Side-chain changes in a minibinder against a bacterial abortive infection protein-like domain

The starting design is a 90-residue minibinder set against a bacterial abortive infection protein-like C-terminal domain-containing protein, of which the sequence here may be a single domain.

Target: MLTRPEIFMITNGYIGVSSGYLGDFSYRTHEEFYPYFCDLDISPTAYEGTTRQKFLTILENADAITQAKIIRGVLKKYPVDFFPEDQRQAKQRSFLAIEELIRRLEGGQGVSVNVLIITNKVVERAIQDTKVLIETNGATSGVDRIHTTLHGYLKEVCKQAGIEVEENETLTQVFKKLKINHPALQKAGPRQHDIDHIINSFSIALDKLNPIRNKASLSHPNEELLEEDEAMFVLNAAQTVLNYLNSKFKL

Starting design: SPEDPSDRGPEGEKEDLEDDIDQLQMGIEYLEHAISKNERVTAVVNLTNGIEIKVDKIESDDSVEQVKNIYRKTISRIEAVKADLEKKLQ

Structure prediction before any mutation:
């Protein structure tokens, strides 16, 4: 749960308040904020007051998981480069502090941590952390974590849906089982067979470019890190697969 | 604008005072937390009428006690403004 000092840092330290307005929210864009940026079905119209008052009430009454979604949505709506250049150093420090709060809120969810559950949030975190490393340092070593977490996520989704998965199945094999057997993926449009082939090709690409999976042979150069362009390709492919699944699962 | 707090008439003005009092209280709590943790923070309390209460500049060579005193001074300013707004609610 967020403390009141932490909520103050988020609203006043990061987003900013002017004349009762939180950031640049209007009533309309505040209504859009929760579904669009947070993946939450929350309506501010159920609350009284300014957009700031509504935001504070919603955030304070939310559980830790919902709080994490809300403040992650804040970081998506207000990236550091949204702010004037002379504020960006201070905003960057607040951004990092908010990311630590998100990890705590999501980690508190993992206090039953003796059972590690890989969610779409874990995959999204791996993607975002790797993107930051590539963009700031050119470091591509995080790409293997994207594959591992996405693979584990697909296995967990299968498990929750009662779909049997073998221990040694590849990401491609697990995704194929998921597509065939998961109820949320059974809606067929006129182009569904083409879409299935395209998405399957992305899963194959993720398996082929996974440096850890291919480490077992001297004939495999996969102990070498990917170049930045190749790492961005893997990152974008993983994000595309995740976005597709999130859309189908209504997440 | 219906999103401007002052445009909501007398009930909106009361809501603005209550919101400002809560923001001032949150600012106090934030700075008290920074004092207890020996943390260096910046803070701005923004009121609906556009008034800002900012923490004074902290220099890199200020001692831990000098920084705490800057926060205590800011808390005193916030408490004074909060007391004035609480009178307006009577």
């Amino acid at each position: 749960m967020l403390t009141r000092p932490e909520i103050f840092m988020i609203t006043n330290g990061y987003i900013g308040v002017s004349s009762g307005y939180l950031g640049d929210f209007s009533y309309r864009t505040h209504e859009e904020f929760y579904p669009y940026f947070c993946d939450l079905d929350i309506s501010p119209t159920a609350y009284e007051g300014t957009t700031r008052q509504k935001f504070l009430t919603i955030l304070e009454n939310a559980d830790a998981i919902t709080q994490a979604k809300i403040i992650r949505g804040v970081l998506k709506k207000y990236p550091v480069d949204f702010f004037p250049e002379d504020q960006r150093q201070a905003k960057q420090r607040s951004f990092l502090a908010i990311e630590e709060l998100i990890r705590r809120l999501e980690g508190g969810q993992g206090v039953s941590v003796n059972v590690l559950i890989i969610t779409n949030k874990v995959v999204e975190r791996a993607i975002q952390d790797t993107k930051v490393l590539i963009e700031t340092n050119g470091a591509t070593s995080g790409v293997d974590r994207i594959h591992t977490t996405l693979h584990g996520y697909l296995k967990e989704v299968c498990k929750q849906a009662g779909i049997e998965v073998e221990e040694n199945e590849t990401l491609t094999q697990v995704f194929k089982k998921l597509k065939i057997n998961h109820p949320a993926l059974q809606k067929a449009g006129p182009r569904q067979h083409d879409i299935d082939h395209i998405i399957n090709s992305f899963s194959i690409a993720l398996d082929k470019l996974n440096p850890i999976r291919n480490k077992a042979s001297l004939s495999h150069p996969n102990e070498e890190l990917l170049e930045e362009d190749e790492a961005m390709f893997v990152l974008n492919a993983a994000q595309t697969v995740l976005n597709y699944l999130n859309s189908k699962f209504k997440l | 604008s219906p999103e401007d707090p002052s445009d909501r008439g007398p009930e909106g003005e009361k809501e603005d005072l209550e919101d400002d009092i809560d923001q001032l209280q949150m600012g106090i709590e934030y700075l008290e937390h920074a004092i207890s943790k020996n943390e260096r923070v910046t803070a701005v309390v923004n009121l609906t009428n556009g008034i800002e209460i900012k923490v004074d500049k902290i220099e890199s060579d200020d001692s831990v006690e000098q920084v705490k005193n800057i926060y205590r001074k800011t808390i005193s300013r916030i408490e004074a403004v909060k007391a004035d707004l609480e009178k307006k609610l009577q």

All structures and binding effects described here are computed, not measured in a laboratory.

The binder's second helix lies across the target's helices. Its D19 and D20 form salt bridges with target R52, its D22 and E29 pair with target R4, and its M26 and Y30 cover a largely nonpolar patch around target F8. The binder's first helix meets target Y21 and Y27, while a strand and the loop after it run past target N12, V17 and G20. Each candidate makes one mutation in the working design, meaning the best binder so far.

1. D4→E lengthens an acidic residue in the first helix whose backbone hydrogen-bonds to target Y21. Put simply, the binder is predicted to stick about as tightly as before, so D4 stays. The glutamate rests against target Y21 and Y27, but binder E3 stops leaning on those same rings, which suggests an even trade.

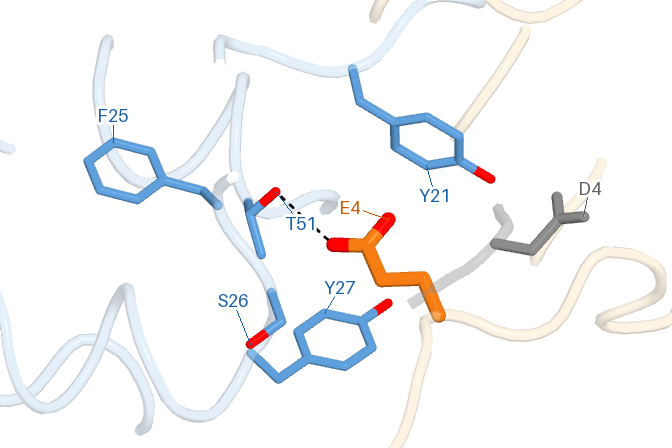
D4→E near target Y21, F25, S26, Y27 and T51, with the old side chain gray, the new one orange and target residues blue. Throughout, dashed lines are the polar contacts of just the one model drawn; the discussion ignores those that don't recur across predictions.

2. S1→F puts an aromatic ring at the binder's first position, where serine has no lasting contact with the target. Against the working design, it is predicted to tie on binding and is not kept. Phenylalanine finds no steady partner either, so its nonpolar surface probably goes unused.

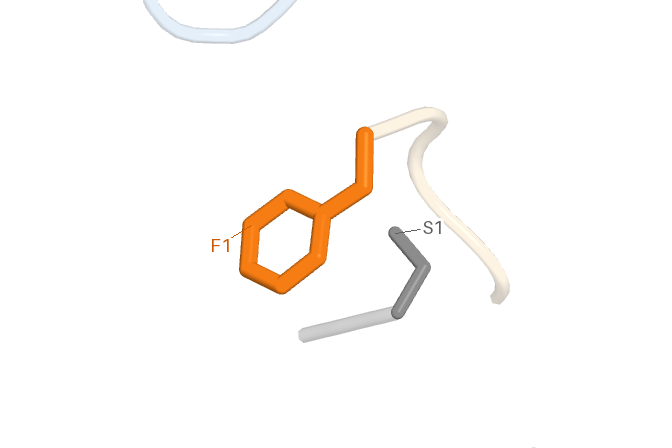
S1→F, with no target residue near enough to be drawn.

3. Y30→K replaces a second-helix ring that lies against target P5, F8 and M9. The binder bearing it is predicted to underperform the working design, and Y30 stays. No reliable bound arrangement emerges, so the new contacts are unknown. A flexible, charged lysine is plausibly a poor substitute for a broad ring on this nonpolar surface.

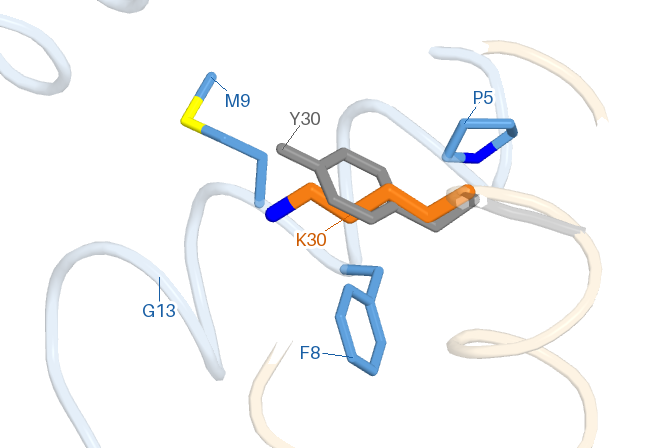
Y30→K laid onto the earlier design's pose, with target P5, F8, M9 and G13.

4. T48→I changes a binder loop residue that touches target G20. Predicted affinity is compromised, and the mutation is dropped. This candidate cannot be placed on the target with confidence either. Isoleucine keeps threonine's branching but lacks its hydroxyl, so one tentative reading is that a wholly nonpolar side chain suits this target loop poorly.

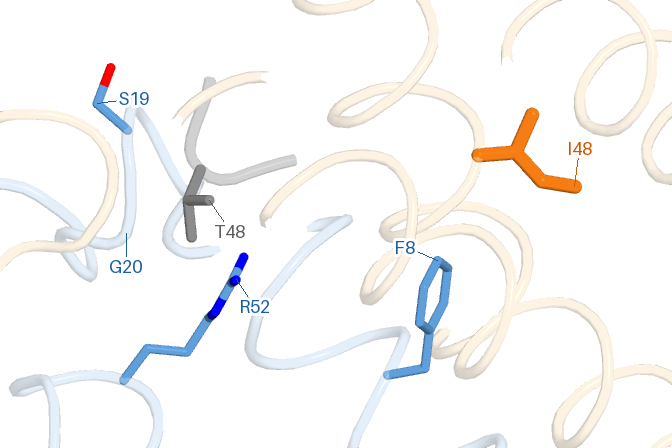
T48→I laid onto the earlier design's pose, with target F8, S19, G20 and R52.

5. D22→W swaps the second-helix aspartate that pairs with target R4 for a large aromatic residue. With it, computed binding comes out weaker than for the working design, so D22 remains. The pose is too uncertain to read, but tryptophan cannot form a salt bridge, and the missing charge is a likely cost.

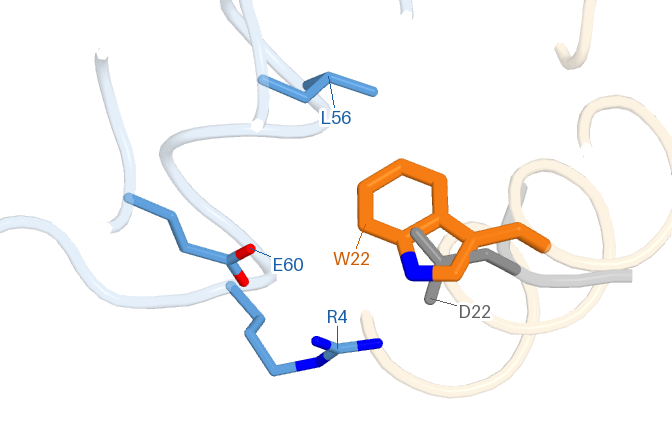
D22→W with target R4, L56 and E60.

6. P5→E replaces a proline in the binder's first helix that rests on target Y21. It is predicted to be a large improvement, and this candidate becomes the working design. The glutamate lies against target Y21, Y27 and T51, hydrogen-bonding to both the side chain and the backbone of T51. The binder also shifts: its D16 engages target Y21 and its D19 meets target T50, while its E3 and D4 lose their backbone bonds to Y21. The gain probably comes from a polar anchor that proline's side chain cannot supply.

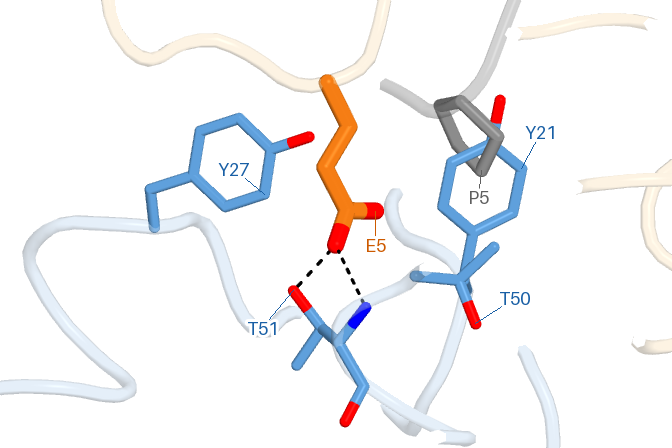
P5→E with target Y21, Y27, T50 and T51, the old binder laid onto the new pose.

7. E3→M removes a charge from a first-helix position that now only grazes target Y27. The binder is expected to stick less tightly, so E3 is retained. Methionine makes no steady contact. Binder P2 gains a contact with target Y21, but binder D16 lets go of that ring, and the backbone of binder N46 loses a hydrogen bond to target N12. The cost therefore seems indirect.

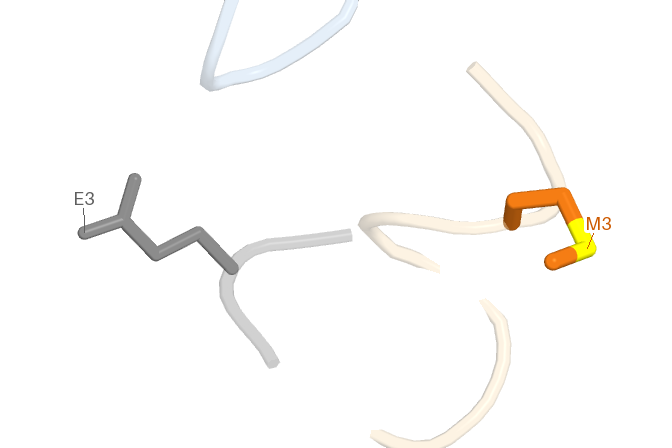
E3→M, with no target residue near enough to be drawn.

8. T48→K puts a long, positively charged side chain in place of the loop threonine, which now sits against target Y21. Against the working design, it wins on predicted binding and is carried forward. Lysine hydrogen-bonds to the backbone of target G20 and touches G20 and T50. As the pose adjusts, binder S1 and N46 bond to the backbones of target F25 and V17, respectively, though binder D16 leaves target Y21. Reach combined with a polar tip may be what lysine offers and isoleucine lacks.

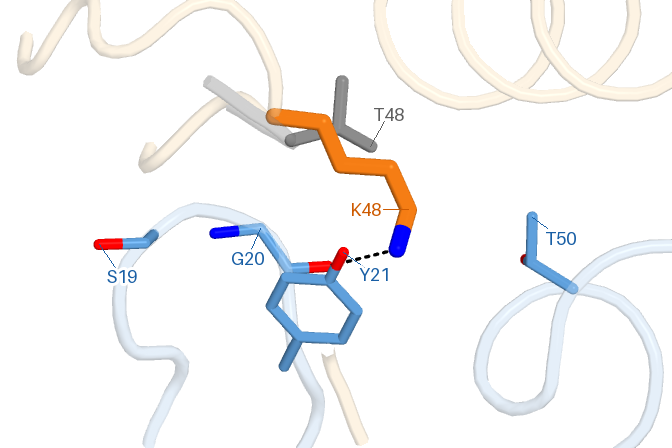
T48→K with target S19, G20, Y21 and T50, the old binder laid onto the new pose.

9. L47→Y enlarges a binder strand residue that only brushes target S19 and G20. The binder bearing it is predicted to fall far short of the working design, and L47 stays. Tyrosine makes the same marginal contact, and binder K48 comes away from target T50. These small changes do not explain so large a drop.

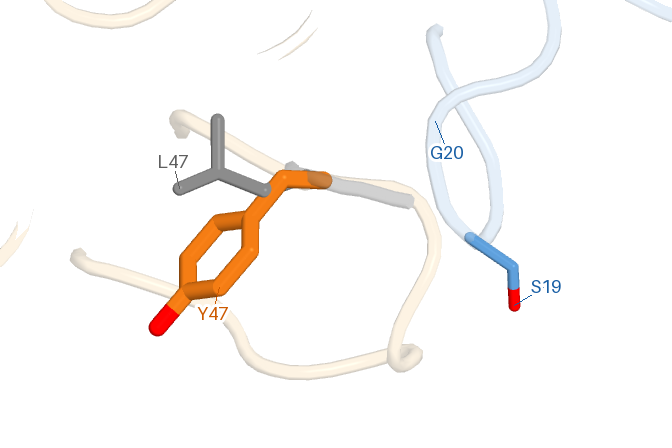
L47→Y with target S19 and G20.

10. D19→L replaces a second-helix aspartate that hydrogen-bonds to target T50, forms a salt bridge with R52 and touches Q53. Predicted affinity is severely compromised, so D19 is kept. Leucine still lies against target R52 and Q53 but makes neither polar interaction. Binder Q23 and N46 also lose contacts with R52, and binder K48 trades its bond to target G20 for one to Y21. Filling this space is apparently no substitute for a carboxylate.

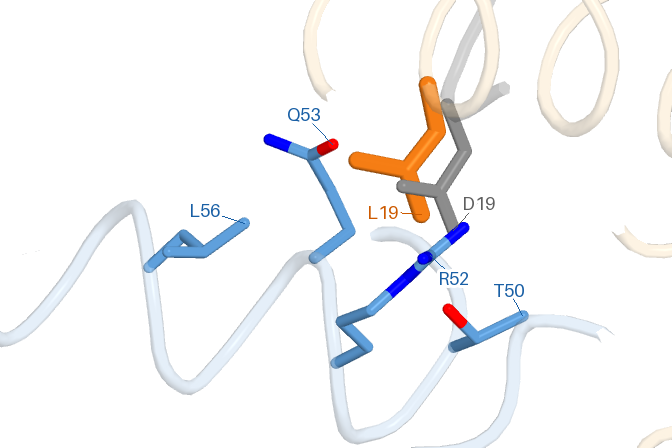
D19→L with target T50, R52, Q53 and L56.

11. E15→I puts a nonpolar side chain on the second helix where glutamate touches target G49. With it, computed binding comes out stronger, and the mutation joins the working design. Isoleucine touches the same glycine, while the contacts around target R52 rearrange: binder D22 gains a salt bridge and D19 a backbone hydrogen bond, as D20 and N46 lose their links to it. In the starting design, binder E15 lies near target E48, so relief of charge repulsion may also contribute.

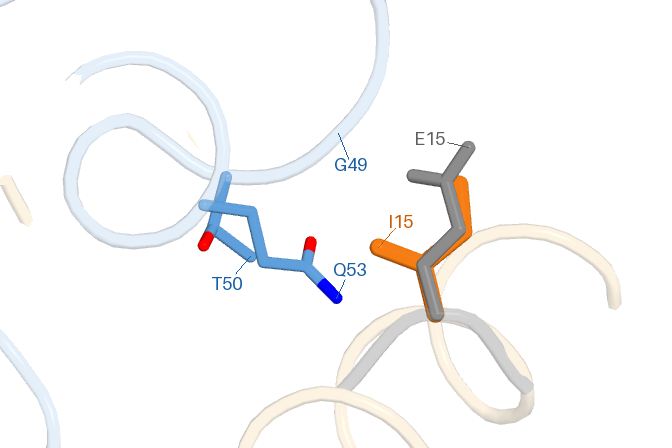
E15→I with target G49, T50 and Q53.

12. M26→Y changes the second-helix methionine nestled among target R4, I7, F8 and L56. The prediction is a wash, and M26 stays. Tyrosine keeps those neighbours and adds hydrogen bonds to target R4 and E60, but binder D22 loses its salt bridge to R4. The site seems to accept a ring, with the new bonds offset by the broken one.

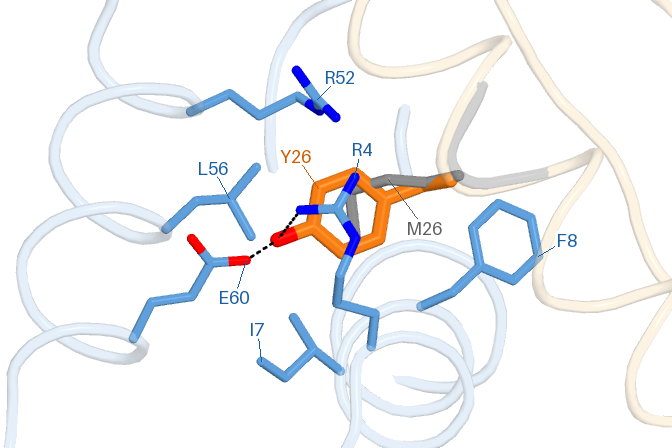
M26→Y with target R4, I7, F8, R52, L56 and E60.

13. E29→M replaces a second-helix glutamate that lies along target R4 and pairs with its charge. Put simply, the modelled binder holds on about as well as before, and the working design is unchanged. Methionine keeps the contact with R4 without the salt bridge. Charge may matter little here, perhaps because binder D22 also pairs with that arginine.

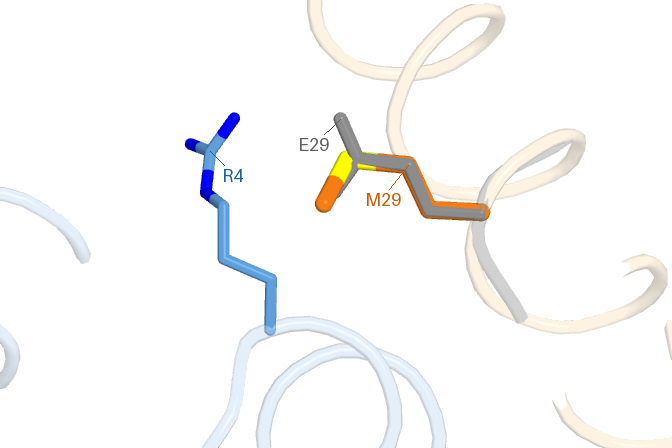
E29→M with target R4, the old binder laid onto the new pose.

14. D22→N keeps the size but removes the charge of the aspartate that now bridges target R4 and R52. Against the working design, it is predicted to lose on binding and is set aside. Asparagine offers only a hydrogen bond to R4. Binder D20 and N46 regain their links to target R52, but hydrogen bonds from binder E5 to the target T51 side chain and from binder Q23 to target N12 disappear. Together with the tryptophan result, this points to a need for negative charge here.

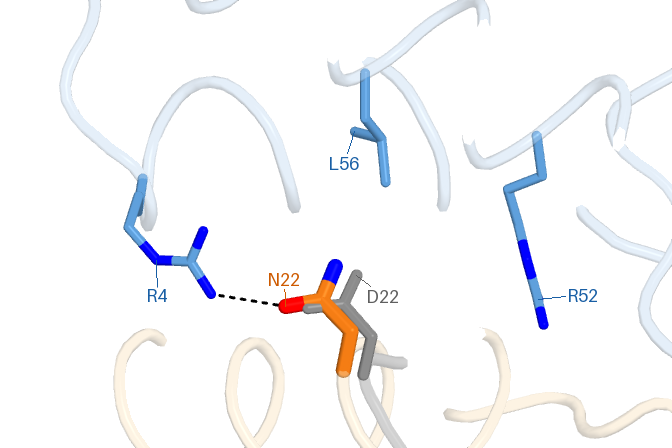
D22→N with target R4, R52 and L56.

15. I15→L moves the branch point of the binder side chain resting on target G49. The binder bearing it is predicted to perform like the working design, so I15 stays. Leucine touches G49 too, and binder D19 settles against target R52. Being uncharged and nonpolar appears to matter more at this position than exact shape.

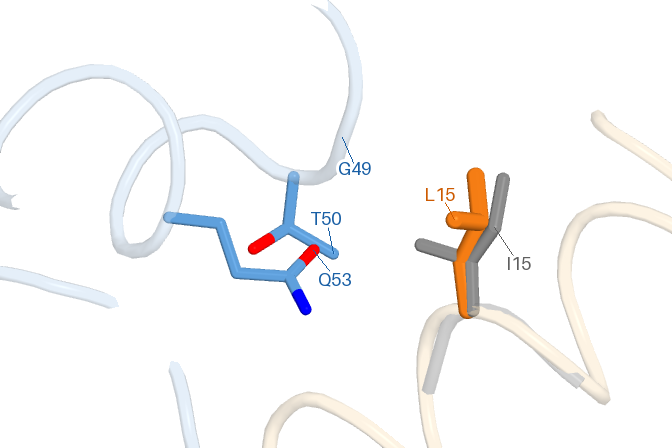
I15→L with target G49, T50 and Q53, the old binder laid onto the new pose.

The best design in the series carries P5→E, T48→K and E15→I. It is predicted to bind far better than the starting design, and its interface is modelled with confidence.

Final design: SPEDESDRGPEGEKIDLEDDIDQLQMGIEYLEHAISKNERVTAVVNLKNGIEIKVDKIESDDSVEQVKNIYRKTISRIEAVKADLEKKLQ

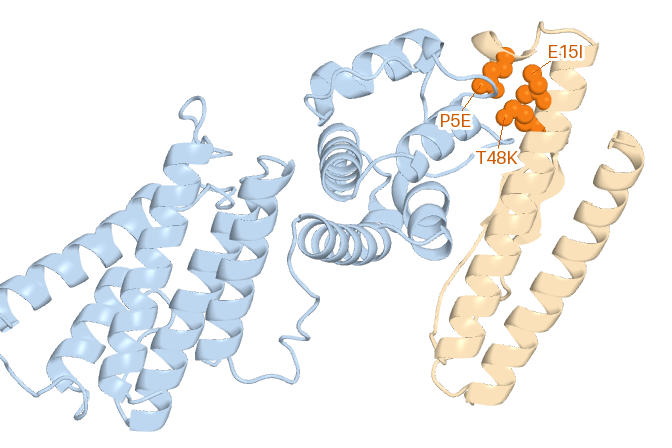
The whole final complex, with the target pale blue, the binder pale orange and the side chains that differ from the start as orange spheres.

For this target, the predictions favor acidic side chains at binder positions 5, 19 and 22: glutamate to hydrogen-bond with target T51, aspartate to hold T50 and R52, and another aspartate between R4 and R52. They favor lysine at binder position 48, reaching the backbone of target G20, and isoleucine or leucine at binder position 15, beside target G49. The nonpolar patch around target F8 is well served by methionine or tyrosine at binder position 26 and tyrosine at 30. Binder positions 1, 4 and 29 tolerate the substitutions tried, without predicted gain.

The predictions argue against removing the charge from binder D19 or D22, placing lysine at 30 or using isoleucine at 48. They also disfavor methionine at 3 and especially tyrosine at 47, so a binder residue that hardly meets the target is not necessarily free to change.